Student: What surface does this 90-residue minibinder cover on its target, a STAS/SEC14 domain-containing protein from Bacteroidota?

Target: MIKIIENAPDNVAAFEAVNEVTSDDFEQVVFPHVKEVVAKYDELNYLLVLNTALSDFSAGAWMQDALLGLKNISEWNRVAIVTDDETIIGFTDMFSKMMPGTFRGFKKSLYDEAMNWAAGK

Starting binder: ETAIEKIKKFTKEVFESGVYDVKATHEAAKKLAKELTNNPKEAEKLMDEKYNELMKAAEEYADLESESTKRLLPTLLIRLLIMAVQKYQQ

Structure prediction before any mutation:
Amino acid sequence: MIKIIENAPDNVAAFEAVNEVTSDDFEQVVFPHVKEVVAKYDELNYLLVLNTALSDFSAGAWMQDALLGLKNISEWNRVAIVTDDETIIGFTDMFSKMMPGTFRGFKKSLYDEAMNWAAGK
Amino acid sequence: ETAIEKIKKFTKEVFESGVYDVKATHEAAKKLAKELTNNPKEAEKLMDEKYNELMKAAEEYADLESESTKRLLPTLLIRLLIMAVQKYQQ
Repeated sequence: MIKIIENAPDNVAAFEAVNEVTSDDFEQVVFPHVKEVVAKYDELNYLLVLNTALSDFSAGAWMQDALLGLKNISEWNRVAIVTDDETIIGFTDMFSKMMPGTFRGFKKSLYDEAMNWAAGK
Repeated sequence: ETAIEKIKKFTKEVFESGVYDVKATHEAAKKLAKELTNNPKEAEKLMDEKYNELMKAAEEYADLESESTKRLLPTLLIRLLIMAVQKYQQ
């Protein structure tokens, strides 16, 4: 399940993944909310807190995540991934080096720092 | 057919196949990146360099035999494809 983080800054599309994550979570929650933020700010600052395991993402969810990237190819600004999963941290570290200032991984203990960074603070 | 439509079609084919062969996916994504950009030599170099970095990270941080890793790696390759096209598209 994906939930919107309601108290996030207005210019950040912020989400929490909990338990099983499906294609419907992207279609019903992520895509509409991202569309709203992009419509208002003409850029996409994105934050995802992973309170679930990668094994809890369906194949359809993985496909929809890739399509999210494509749908917003011109709008991506900052992407924050908040997780304690060392596999994900390793991959976010790689992407951070490839795209300095655009993609960062954060431990869950640094959630407030992740949100401030995504918002441009 | 636009670059976005071709990448979308490629994405669906990867996940619908169920095979998740990361090496084959990389070769197909690289071919597509070369086709979709104005700088095919640089797109090829970027795709190869980032594939090698991705596989190094996977060996260090992931269980390459797990179903989660098998789904994750093609997803990341598709994001690398999108990045290469964005960077080298006109």

Tutor: The site is mostly helical and rich in aromatic and aliphatic side chains. Every structure and binding effect here, however plausible, is a prediction rather than a measurement.

Student: With T11I, K50R and A62G, how would the binder fare against the starting design?

Tutor: Likely better, so this becomes the current lead. The start has no reliable pose; now I11 rests against target A66, L67 and L70, R50 lies on target M98, and G62 grazes target T87. Isoleucine plausibly suits that greasy patch better than polar threonine, though no mutation is tested alone.

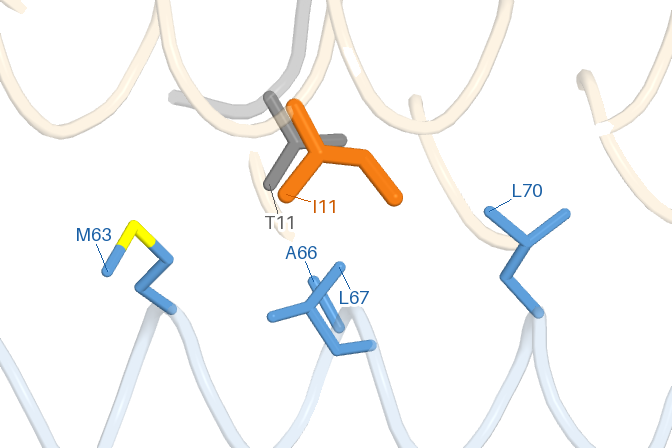
T11I near target A66, L67 and L70, with the old side chain gray, the new one orange and target residues blue. In every panel, a dashed line is a polar contact in that particular model; some don't hold up in repeat predictions, and the text doesn't count them.

Student: Is binding enhanced by adding F15Q and R50M?

Tutor: No, it is predicted to be diminished, and the pose becomes uncertain. In the current lead, F15 covers target W62 and M63, a nonpolar surface that glutamine probably suits poorly. Replacing R50, on target M98, may also matter.

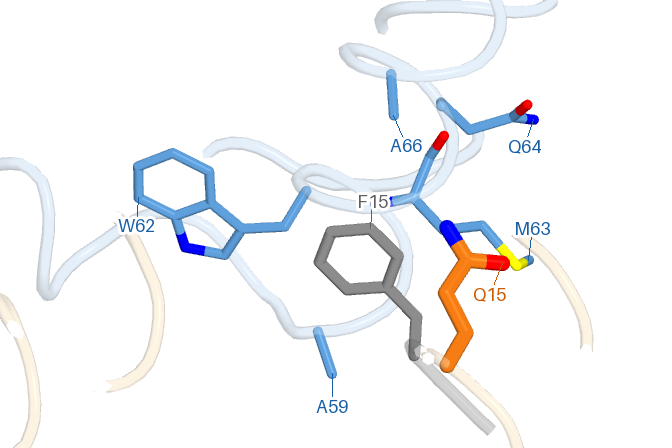
F15Q, laid onto the earlier pose, near target W62 and M63.

Student: Is the effect of E16K, L54Y and L72F on affinity positive, negative or null?

Tutor: Negative, as modelled, with no dependable pose. Binder L54 normally meets target F91 and M94, and L72 meets target W62 and F91, so larger rings may crowd them. E16 only brushes target M63.

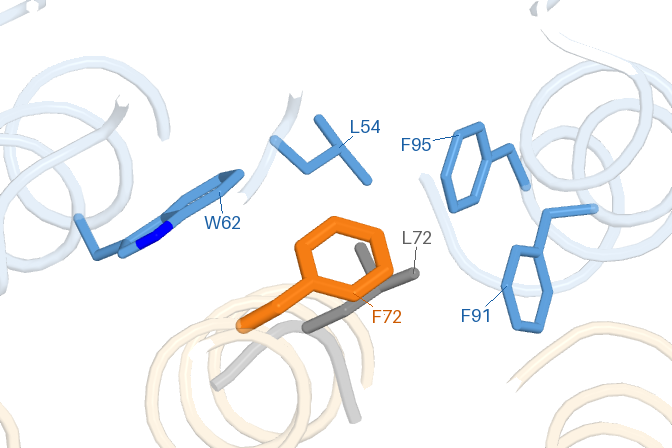
L72F beside target L54, W62, F91 and F95.

Student: Do R50M and Q86Y reduce affinity?

Tutor: Yes, they are expected to, and no clear pose emerges. Besides replacing R50 on target M98, this design removes Q86, which leans on target I73 and hydrogen-bonds to its backbone. A rigid tyrosine may not reproduce that geometry.

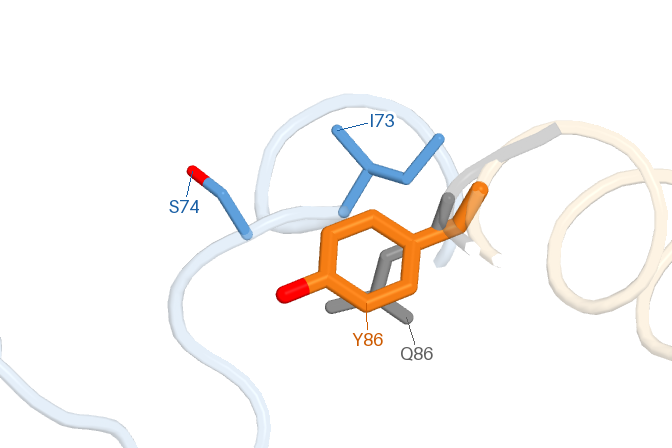
Q86Y near target I73 and S74.

Student: Is complex formation favoured or disfavoured by R79L with Q86Y?

Tutor: Strongly disfavoured in the prediction, again without a settled pose. Leucine cannot keep R79's salt bridge to target D65, but Q86's bond to target I73 is also at stake, so the blame cannot be assigned.

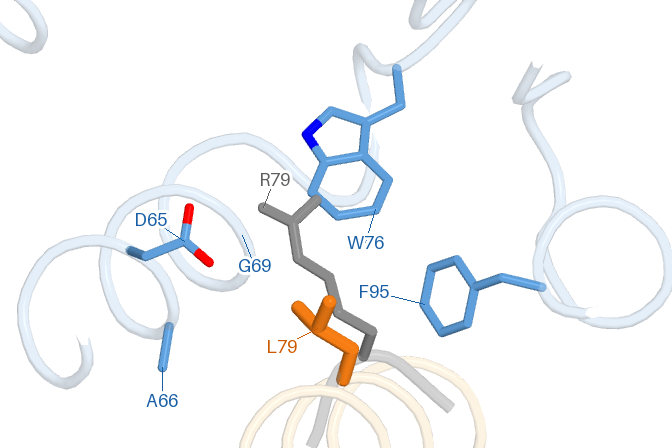
R79L near target D65, A66 and F95.

Student: How would a binder carrying R79D and L80F compare?

Tutor: Likely better, and it becomes the current lead. D79 gives up the salt bridge and touches target F95, so that bridge is dispensable here. Where L80 meets just target F95, F80 also reaches M98 and M99, and a ring among pliable methionines may explain the gain. Binder Y61 also picks up target F91 and M94.

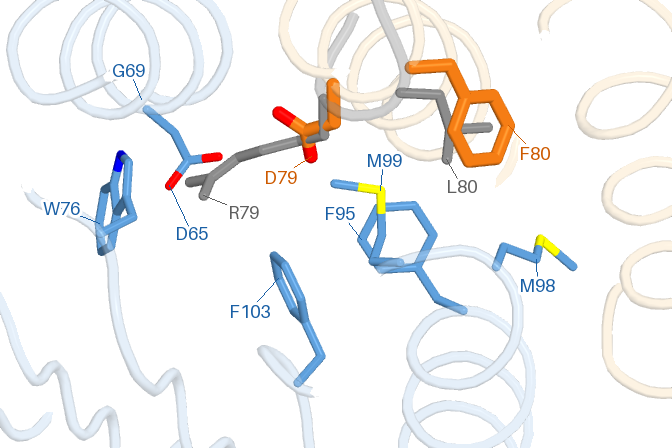
R79D and L80F with target D65, F95, M98 and M99.

Student: Do I7E, K8F and K12Q enhance binding?

Tutor: No, predicted binding is greatly diminished, and the binder cannot be placed reliably. The original residues lie against target L70, L67 and M63, respectively. A charge beside target L70 is a plausible culprit, though not an isolated one.

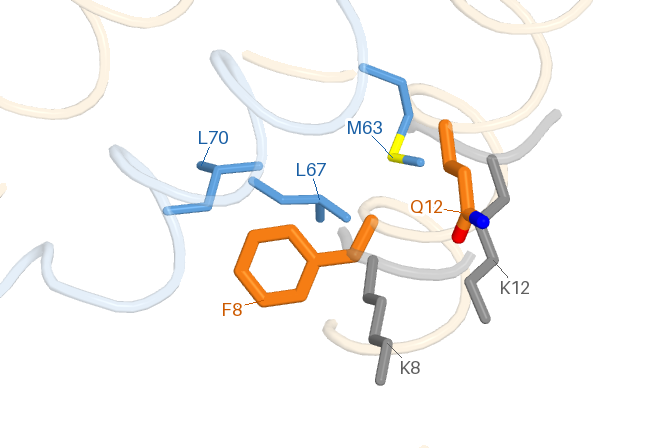
K8F and K12Q facing target M63, L67 and L70.

Student: What is the effect of T75L and Q86K on affinity?

Tutor: Negative, by prediction. L75 keeps threonine's contact with target W62 and adds D65 and A66, while K86 retains the backbone bond to target I73. However, Y61 loses target F91 and M94, and F80 loses target M99. Added bulk may nudge the binder aside.

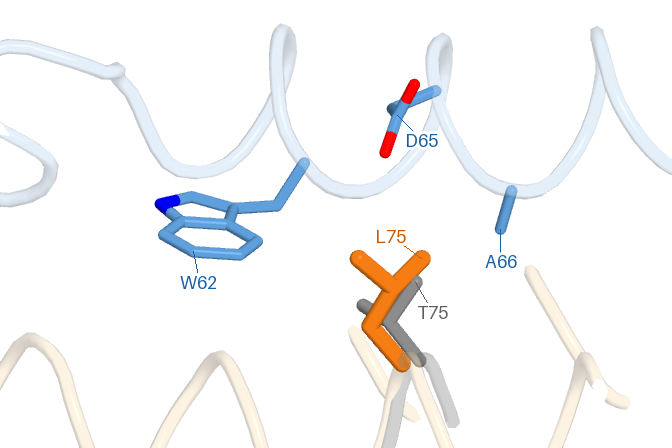
T75L against target W62, D65 and A66.

Student: Do L46E, Y61N and L76F reduce affinity?

Tutor: Yes, computed affinity falls sharply. Y61 spans target G90, F91 and M94 and makes a backbone hydrogen bond with target T87; the smaller asparagine keeps only G90. That loss may outweigh F76 reaching target F91 as well as F95. Position 46 has no lasting contact either way.

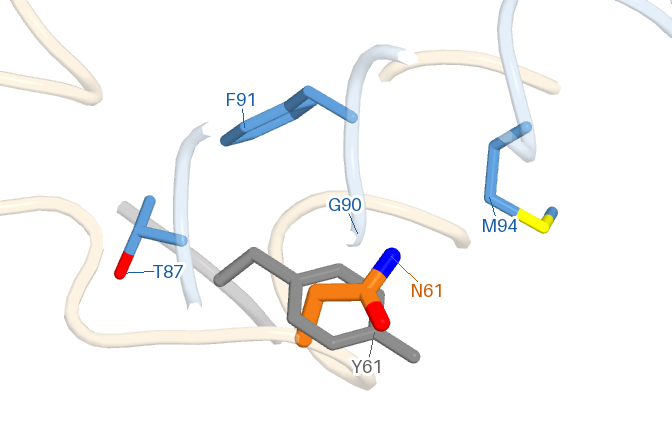
Y61N near target T87, G90, F91 and M94.

Student: Is the complex favoured by F15L, L54F and F80L?

Tutor: It is predicted to be heavily disfavoured, with no trustworthy pose. Leucines probably cover less than F15 does on target W62 and M63, or F80 on target F95, M98 and M99. Binder L54, which only skims target M98 in the current lead, grows at the same time.

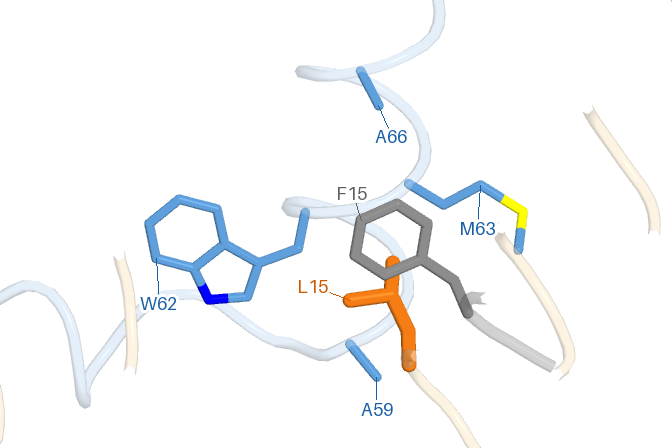
F15L beside target W62, M63 and A66.

Student: How would the binder fare with Y20E, E53S and L72Q?

Tutor: Likely much worse, and its placement becomes unclear. L72 touches target W62 and F91, aromatics that offer glutamine's amide little. Also replaced are E53, on target M98, and Y20, which grazes target A59.

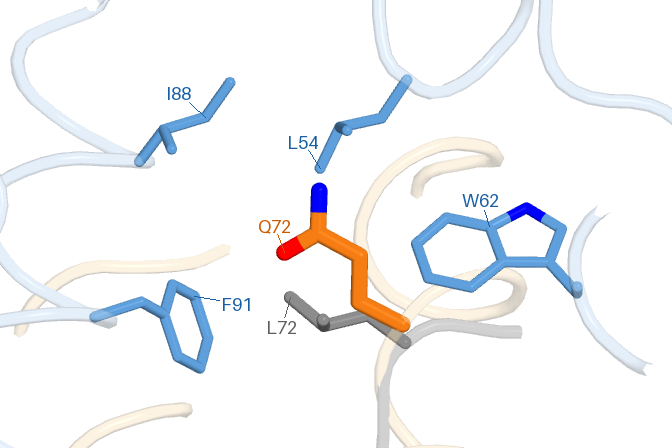
L72Q, laid onto the earlier pose, near target L54, W62 and F91.

Student: Is binding enhanced by S68D and K70Q?

Tutor: No, diminished in the model. D68 stays on target L54, like the serine, and adds a hydrogen bond to target S55's backbone. Position 70 has no regular partner, and R71 loses target A59. These contacts don't clearly explain the decline.

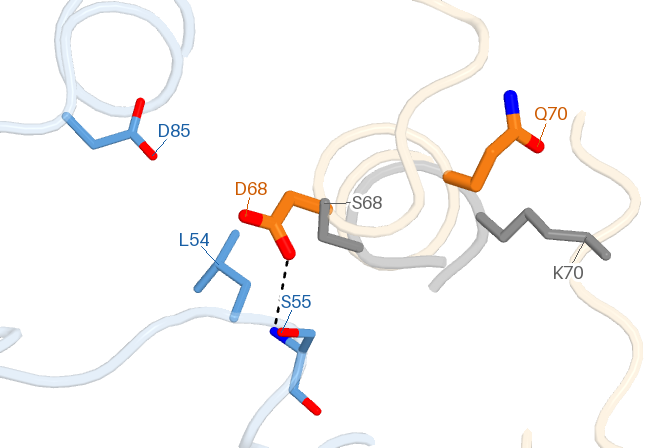
S68D and K70Q, with target L54, S55 and D85.

Student: Are E53W, A57K and G62W positive, negative or null for affinity?

Tutor: Roughly null, as computed, so the current lead stays. W53 extends from target M98 across F91, M94 and F95, position 57 trades target M94 for F91, and binder W62 presses on target T87 and F91. But L72 and L73 lose target F91, and F80 loses target M98. The gains and losses may cancel.

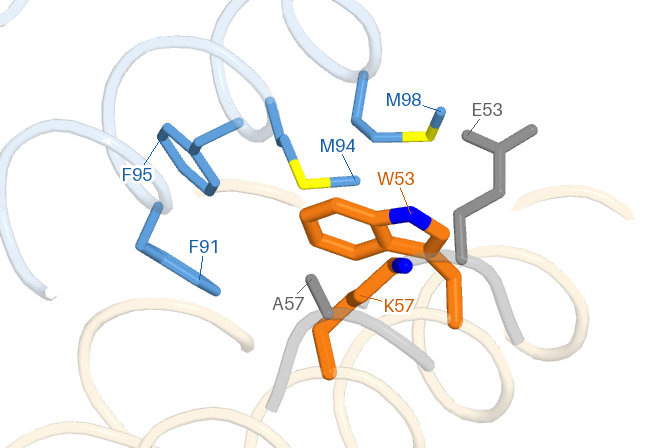
E53W and A57K with target F91, M94, F95 and M98.

Student: Do T2S, Y61N and L76F reduce affinity?

Tutor: Yes, the predicted drop is large, and the pose shifts. N61 barely reaches target T87 and M94, losing tyrosine's packing, while F76 again adds target F91. Position 2 has no stable contact. Suspicion falls on Y61N, but it never appears without L76F.

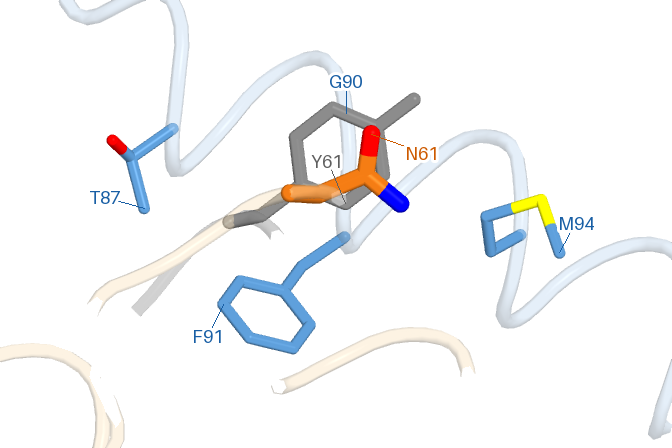
Y61N with target T87, G90, F91 and M94.

Student: Is complex formation favoured by T2S and Q89N?

Tutor: Disfavoured, the prediction says. Neither loop position consistently touches the target, before or after, so the contacts offer no explanation.

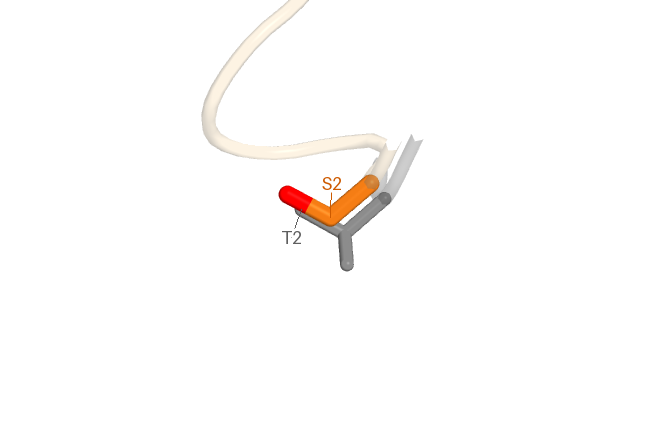
T2S, with no target residue close enough to draw.

Student: Were the binder to carry L76Y and Q86K, how would it fare?

Tutor: Likely far better, making it the current lead. L76 touches only target F95, whereas Y76 spreads over F91, M94 and F95. K86 preserves the bond to target I73. F80 gains target M94 and M83 gains target F95, though Y61 gives up target F91 and M94, and R50 loses a bond to target M98's backbone. Since Q86K also appears in a weaker design, the tyrosine is the likelier cause.

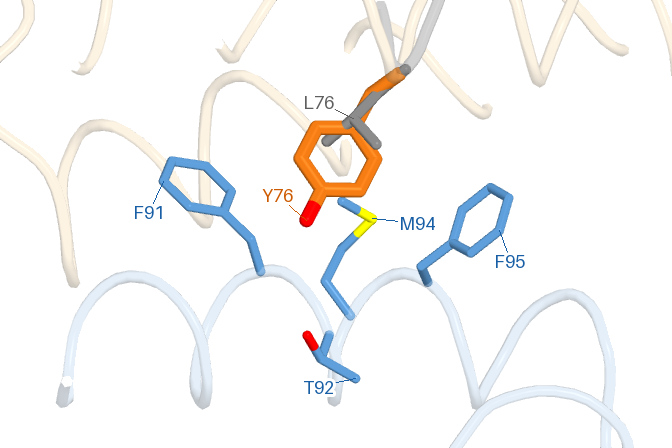
L76Y against target F91, M94 and F95.

Student: Is binding enhanced by E53D, A58L and F80L?

Tutor: No, it is expected to be much diminished. F80 covers target M94, F95 and M98, but L80 holds none of them. Position 53 moves from target M98 to M94, position 58 stays on target F91, and Y61 loses its bond to target T87. Removing the ring is a likely contributor.

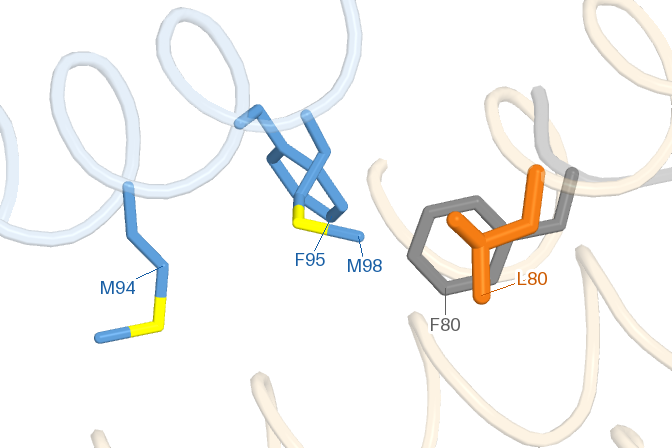
F80L near target M94, F95 and M98.

Student: Which design is best overall?

Tutor: The one carrying T11I, K50R, A62G, L76Y, R79D, L80F and Q86K. It has a confidently modelled interface and is predicted to bind far better than the start.

Final binder: ETAIEKIKKFIKEVFESGVYDVKATHEAAKKLAKELTNNPKEAEKLMDERYNELMKAAEEYGDLESESTKRLLPTYLIDFLIMAVKKYQQ

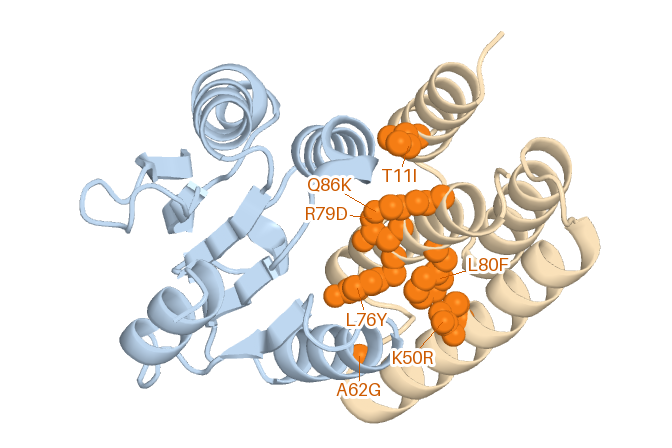
The final complex, target pale blue and binder pale orange, with side chains that differ from the start as orange spheres.

Student: What does this target want from a binder?

Tutor: The predictions favor broad nonpolar coverage, though the grouped mutations make each position's role an inference. Aromatics Y76 and F80 suit target F91, M94, F95 and M98, with Y61 alongside at target T87 and G90. F15 and L72 cover target W62, while aliphatic I7 and I11 suit the patch around target L70. A flexible hydrogen-bond donor at 86, lysine or glutamine, reaches target I73's backbone.

They disfavor shrinking the rings at 15, 61 and 80, placing polar groups at 7 or 72, and adding bulk at 54, 72 or 75. Extra contacts seem worthwhile only when the neighbouring packing largely survives.